# Design review: a nanobody against LacR

The target was the lactose PTS family porter repressor LacR from Centipeda periodontii.

Target sequence: MYQQASLTYGKGIINLTRFAFPLFRQFVIIRCDEPIGNDIQSLKLIFFNGQGIWISGNVNDEKWFSSEFLFLLRKIYRILKQNRQFRSENCIPLLYYDPEGICVNSFIDEEATLWTLYNASKSRKYKVFSFSKPMDVYDVWSDKIIGEGIKQVKISIDAGEVTCLKLQGEE

Starting nanobody, numbered sequentially along the chain: QVQLQESGGGLVQPGGSLRLSCAASGSVSNILGMGWYRQAPGKQREPVAISVRRIGPIYAEPVKGRFTISRDNAQNKVYLQMNSLKPEDTAVYYCWLKRSRSGGGSWGQGTQVTVSS

This is the structural model for those sequences.
Amino acid sequence: MYQQASLTYGKGIINLTRFAFPLFRQFVIIRCDEPIGNDIQSLKLIFFNGQGIWISGNVNDEKWFSSEFLFLLRKIYRILKQNRQFRSENCIPLLYYDPEGICVNSFIDEEATLWTLYNASKSRKYKVFSFSKPMDVYDVWSDKIIGEGIKQVKISIDAGEVTCLKLQGEE
Amino acid sequence: QVQLQESGGGLVQPGGSLRLSCAASGSVSNILGMGWYRQAPGKQREPVAISVRRIGPIYAEPVKGRFTISRDNAQNKVYLQMNSLKPEDTAVYYCWLKRSRSGGGSWGQGTQVTVSS
């Protein structure tokens, strides 16, 4: 089943339908022929929820989109496409929830666990996450290895920003 | 498909302890995560403690250091040991279980925890 979702989330940060029906992949449509504005925050929330993005028409037209919006759109689109965990039915909304700080969604397949992280506050925040078993941690957003076989990871996220971690561990 | 039954809720004084239990029955193979959420009156349901395969337990900040989640895989049970309880912990506590290929997971019916003097 195909379902088109709005760019706006009202008062919440979670698209409950996306997590309740993960096999029916939702796509947000980005169209260059409509004035959707440069809504950077909605784009970050689409990524945080692991939603699909369908690009319609020529999004390279600078009349409709800022360079910042296009850069973020291309980055998010690539990450969503390249990481198969976003297509898994095994997802957990708000695995970690701090309404004045960092929130985490989880997407899990046989290869890895993917975390999307969002700072819901108005200031830079950080959080240390501990693991019960050693994990290899890769920062998908920065394309950097954070550590191999580590039992803790410290994450710092600027206000209103997102990031993404890929976690792999021994069985 | 999966049935979840909570127990162990009740009335307790601040500083007290409770242990919640959740028994899972039915098709309980391939568990990806089990844990506890809570909902206070007028608020959204929020995670408390979730045990995720390969990663282990993750605790919400307000309960870290006070609550401990544990699992009995042989009996398909999950427990929440709640120590140093505060009035802010008053809520209905819901057991949650997510199996591979189970959509959004399964919820229990909830057990009331009330912390008051």

All structures and changes in binding were computed predictions, not laboratory measurements.

## The CDR2 and CDR3 loops

In round 1, R54V/Y59F was likely detrimental to predicted binding, relative to the starting design. Binder R54 in CDR2 had formed a salt bridge with target E171, while binder Y59 only grazed target Y96. Valine cannot make that charge pair, but the variant could not be placed reliably, leaving the cause uncertain.

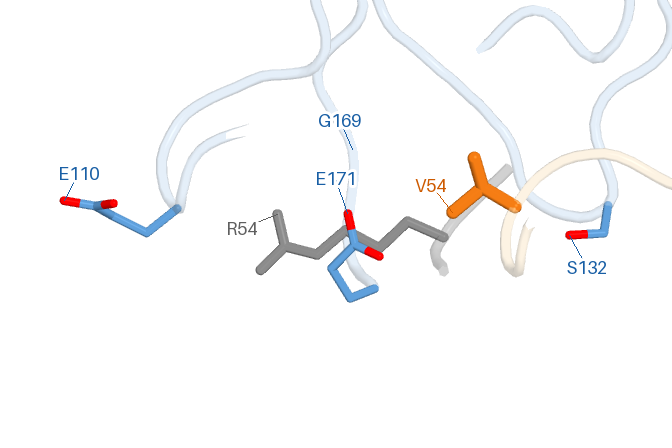
R54V near target E110, S132 and E171, with the old side chain gray, the new one orange and target residues blue. Dashes in these pictures mark polar contacts in a single prediction; a bond that most other predictions lack is treated as absent in the text.

In round 2, according to the prediction, R54G/S100N made the binder no better or worse at holding the target. Glycine gave up the salt bridge to target E171, while N100 in CDR3 turned a light touch on target N90 into a hydrogen bond. Either the bridge was dispensable or the new bond offset its loss. The starting design remained the running best.

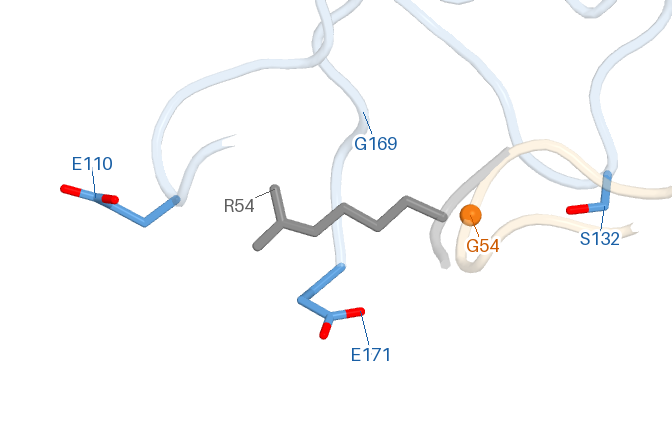
R54G with target E110, S132, G169 and E171.

The bottom line on K98H/S102H in round 3 was much poorer predicted binding. In CDR3, K98 had rested against target N90 and hydrogen-bonded to the backbone of target E89, which binder S102 only brushed. Histidine lacks lysine's reach and is usually uncharged, but no dependable pose emerged to show whether that mattered.

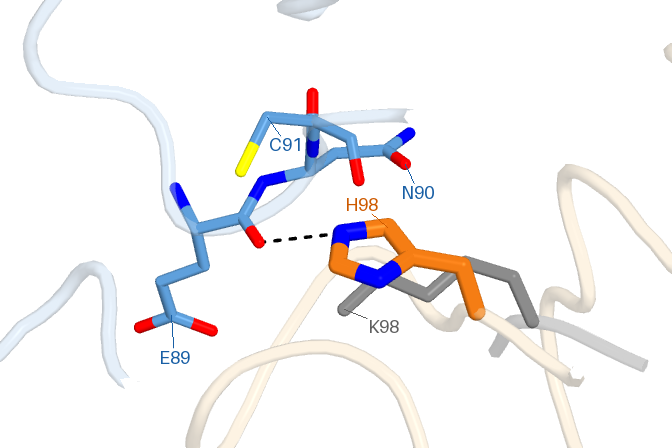
K98H with target E89, N90 and C91.

In round 4, the G33A/G103T variant was predicted to perform far better than the running best, and replaced it. A33 in CDR1 made a faint new contact with target I92, and T103 in CDR3 brushed target A20 and P22. Binder framework residues Q44 and R45 gained hydrogen bonds to target Y9, G10 and K11, while binder K98 lost its bond to target E89. Replacing flexible glycines may have steadied the loops, though neither mutation was tested alone.

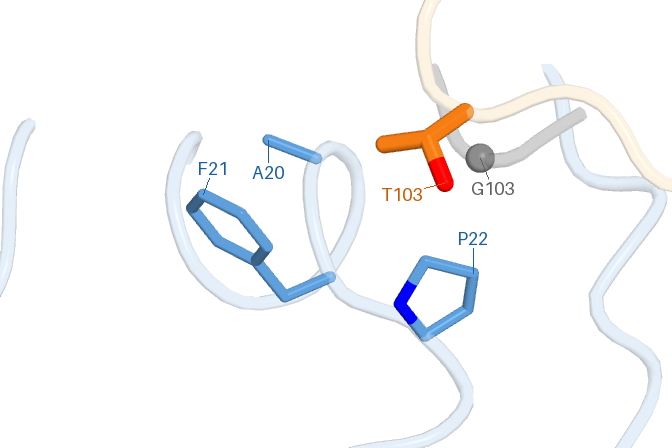
G103T with target A20, F21 and P22.

Round 5's I55S/K98S was likely, relative to the new running best, very detrimental to modelled binding. Binder I55 had nestled against target T113, W115 and F131 and paired its backbone with target S132, while binder K98 lay against target N90. The variant had no reliable pose. Small, polar serine probably suited the aromatic patch poorly, although either mutation could have been responsible.

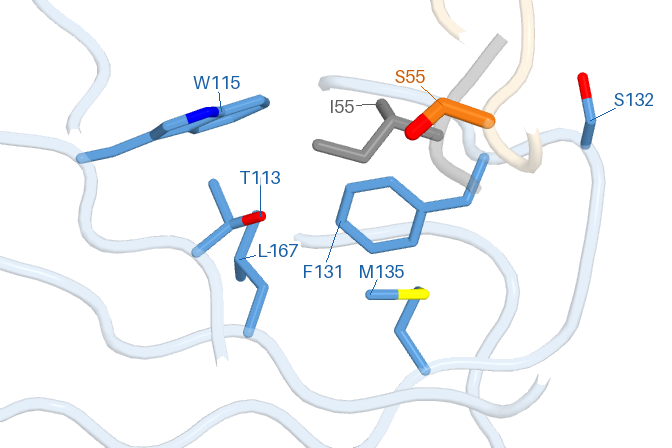
I55S laid onto the earlier design's pose, with target T113, W115, F131 and S132.

## The CDR3 tip near target P22 and N90

According to the prediction, R101G/S102V in round 6 made the binder better at holding the target, and both mutations were carried forward. G101 gave up arginine's packing against target E89 but kept the backbone hydrogen bond to target N90, which needs no side chain. V102 only skimmed those residues, while binder T103 settled against target P22. Removing the bulky arginine may have let the loop sit more closely.

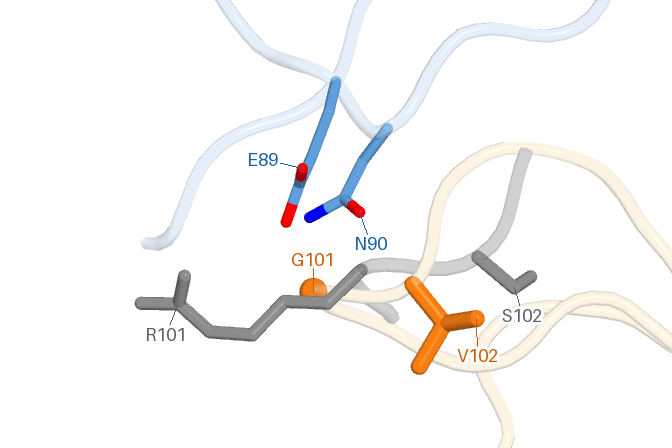
R101G/S102V with target E89 and N90.

For V102I/T103L in round 7, the bottom line was much poorer predicted binding. Binder position 102 still grazed target E89 and N90, and leucine met target P22 as threonine had. Both side chains grew and a hydroxyl was lost, but the contacts did not explain the drop.

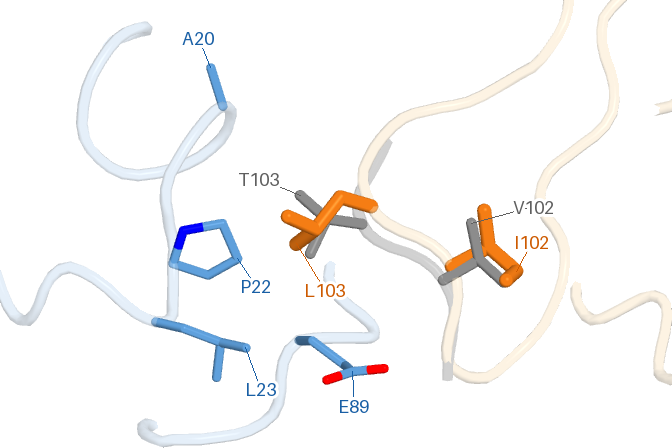
V102I/T103L with target A20, P22, L23 and E89.

Round 8's R54G/T103R variant performed worse than the running best in the prediction. R103 only brushed target P22, where threonine had packed. In CDR2, G54 could not pair with target E171, neighbouring R53 lost its own salt bridge to that residue, and V52 came away from target L95. Since R54G had been tolerated in round 2, suspicion fell on T103R, though the background and partner mutation differed.

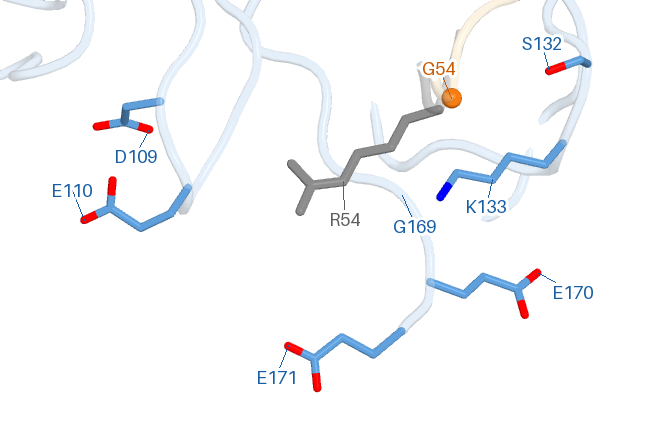
R54G with target E110, S132, K133 and E171.

## The hydrophobic surface and the backbone at target S132

In round 9, V52I/P57A was likely detrimental to computed binding, relative to the running best. In CDR2, I52 kept valine's contact with target L95, and A57 bonded to the backbone of target S132, which proline had merely grazed. Unlike proline, alanine has a backbone NH to donate. However, the binder shifted, its I50 leaving target L95 and its R53 losing the bridge to target E171, which may have outweighed the gains.

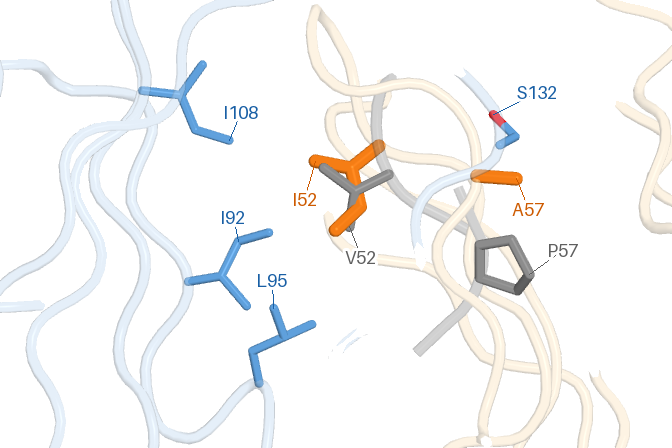
V52I/P57A with target I92, L95, I108 and S132.

The prediction for round 10 was that G56Y/W96R made the binder far worse at holding the target. G56 in CDR2 had lain lightly beside target S132, and W96 in CDR3 had packed against target I92. No trustworthy pose remained. Tyrosine may have crowded the loop, or charged arginine may have been a poor partner for the target's isoleucine.

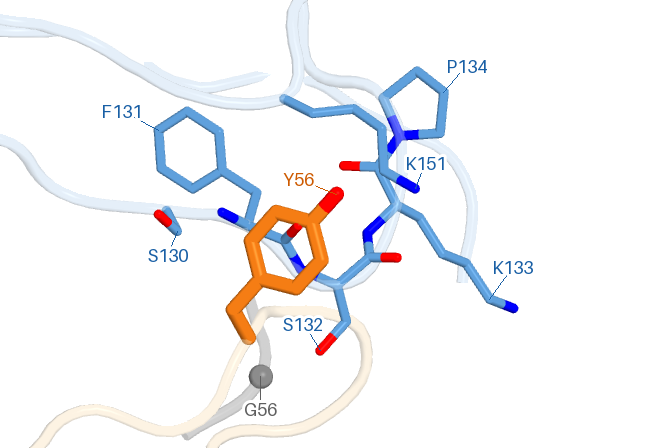
G56Y laid onto the earlier design's pose, with target F131, S132 and K133.

The bottom line on I55Y/K98N in round 11 was much poorer modelled binding. Binder I55 had fitted against target F131 and L167 and bonded to the backbone of target S132, whereas binder K98 by now only skimmed target E89, N90 and C91. Tyrosine may have been too large, but without a reliable pose the two effects could not be separated.

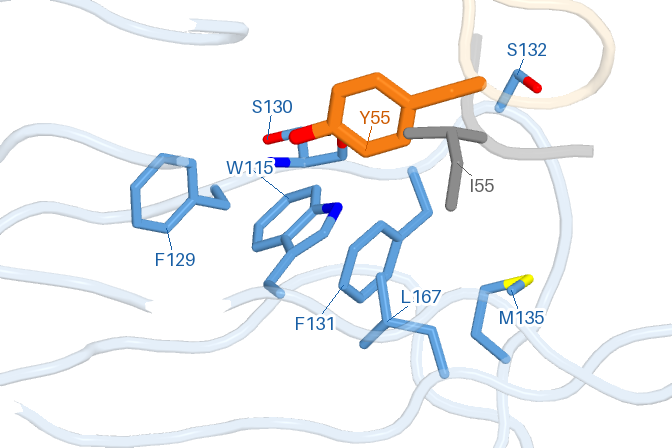
I55Y with target W115, F131, S132 and L167.

In round 12, the P57T/T103G variant was predicted to perform far worse than the running best. T57 lost proline's light touch on target S132, and G103 exchanged packing against target P22 for a backbone hydrogen bond to target E89. The binder moved, its Y37 engaging target P93 as its V52 left target L95 and its R53 lost the bridge to target E171. Both mutations add backbone freedom, which may have loosened the loops.

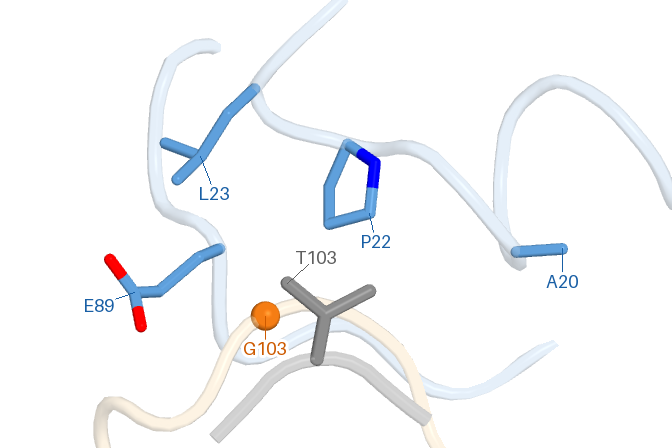
T103G with target A20, P22, L23 and E89.

## The flanks of the three CDRs

Round 13's L32V/R53W was likely, relative to the running best, very detrimental to predicted binding. In CDR1, L32 had reached target N90 and I108, but the shorter valine kept only N90. In CDR2, W53 made no steady contact where arginine had formed a salt bridge with target E171. New hydrogen bonds from binder K98 to target E89 and N90 apparently did not compensate.

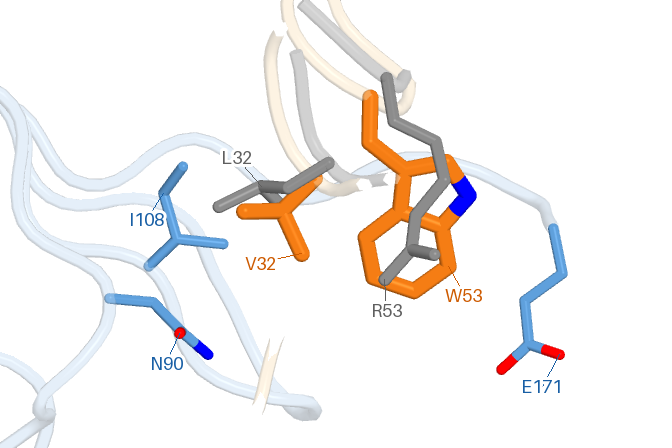
L32V/R53W with target N90, I108 and E171.

According to the prediction, I55Y/V102R in round 14 left the binder far worse at holding the target. Y55 lost isoleucine's packing against target F131 and the backbone bond to target S132, touching the hydrophobic patch only lightly in a shifted pose. R102 grazed target E89 and N90 as valine had. This pointed to a poor fit for tyrosine, without isolating it.

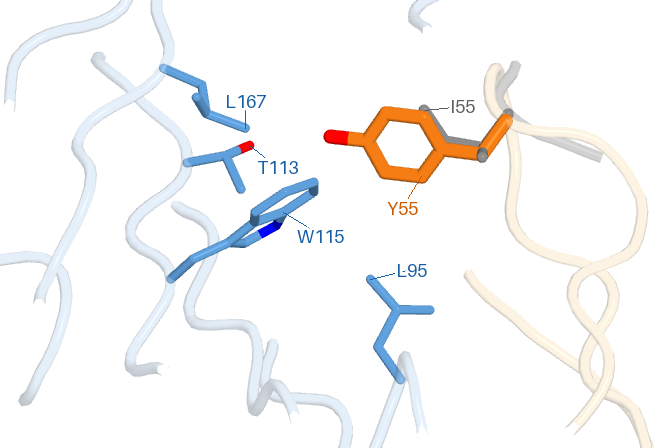
I55Y with the old binder laid onto the new pose, beside target L95, T113, W115 and L167.

For R54L/G56L in round 15, the bottom line was much poorer computed binding. Leucine removed the charge that paired binder R54 with target E171, and added bulk where binder G56 had skimmed target S132. As in round 10, a variant lacking G56 could not be placed with confidence, suggesting that CDR2 may need glycine's small size or flexibility there.

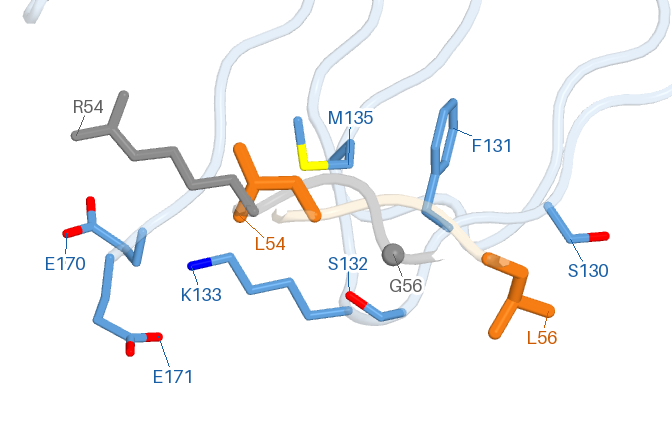
R54L/G56L with target F131, S132, K133 and E171.

Round 16's S100K/T103R variant performed worse than the running best in the prediction. Binder S100 had by then formed a hydrogen bond to target N90, which lysine reduced to a glancing contact. R103 lay against target A20 and F21 instead of P22, and binder L32 lost target I108. Long, charged side chains seemed ill suited to these short-range CDR3 contacts.

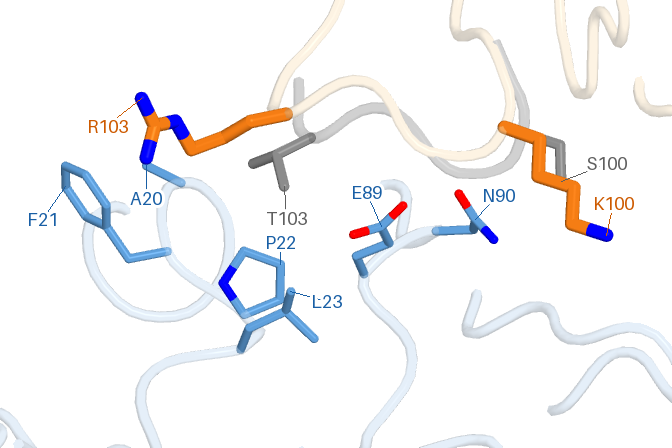
S100K/T103R with target A20, F21, P22 and N90.

In round 17, L32F/K98S was likely very detrimental to modelled binding, relative to the running best. Binder L32 had packed against target N90 and I108, while binder K98 made only light contacts nearby. No credible pose emerged. The rigid phenyl ring may have fitted badly, or lysine may have supported CDR3 in a way its target contacts did not reveal.

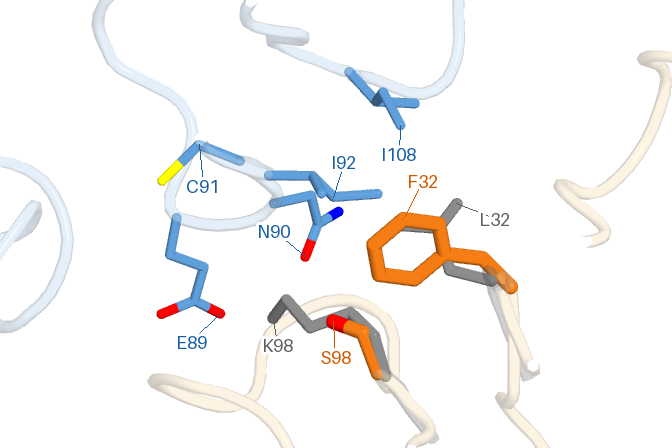
L32F/K98S laid onto the earlier design's pose, with target E89, N90, I92 and I108.

According to the prediction, M34V/Y59R in round 18 made the binder better at holding the target, and it became the running best. Position 34 in CDR1 had no steady target contact before or after, and R59 in CDR2 grazed target Y96 as tyrosine had. The gains lay in the binder's framework: E46 packed against target Y97, P47 met target L94, and E61 paired its backbone with target Y97. The benefit was probably indirect and could not be assigned to either mutation.

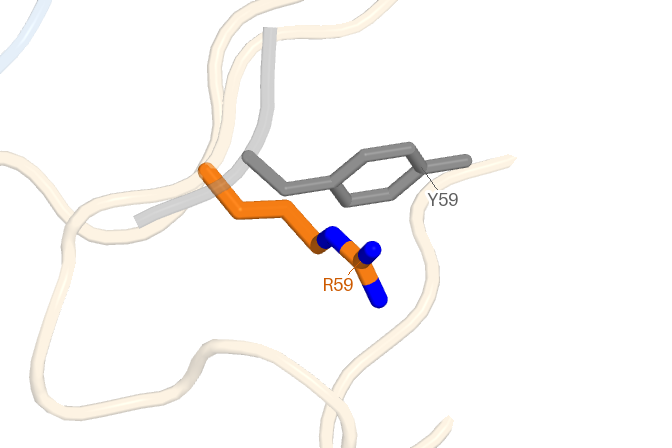
Y59R, with no target residue close enough to be drawn.

## The whole interface

The best design overall carried G33A/M34V/Y59R/R101G/S102V/G103T, from rounds 4, 6 and 18. It was predicted to bind far better than the start, with a confidently modelled interface.

Final sequence: QVQLQESGGGLVQPGGSLRLSCAASGSVSNILAVGWYRQAPGKQREPVAISVRRIGPIRAEPVKGRFTISRDNAQNKVYLQMNSLKPEDTAVYYCWLKRSGVTGGSWGQGTQVTVSS

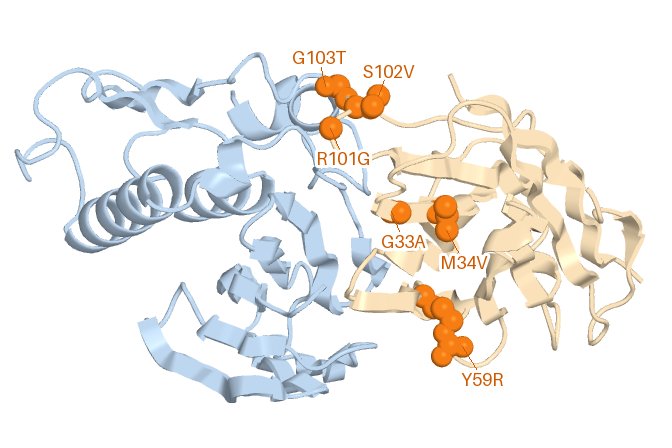
The final complex, with the target pale blue, the binder pale orange and side chains that differ from the start as orange spheres.

The predictions favored a hydrophobic centre, with binder I50, V52 and I58 on target L95, binder I55 against target W115 and F131, binder W96 on target I92, and binder L32 reaching target I108. The binder's framework extended it: Q44 and R45 bonded around target Y9, E46 and P47 met target Y97, and E61 formed a salt bridge with target K127.

Around that centre, they favored compact CDR3 residues, with S100 and G101 hydrogen-bonding to target N90 and T103 resting on target P22. They also favored arginine near target E171. Binder R54 supplied the final salt bridge, although one variant lost it at no predicted cost.

The predictions argued against serine or tyrosine at binder position 55, bulk at 56, charge at 96, leucine, arginine or glycine at 103, and replacing L32, R53 or P57. Every variant lacking binder K98 fared far worse, despite that residue's modest contacts. Because all mutations came in pairs, each single-position preference remained an inference.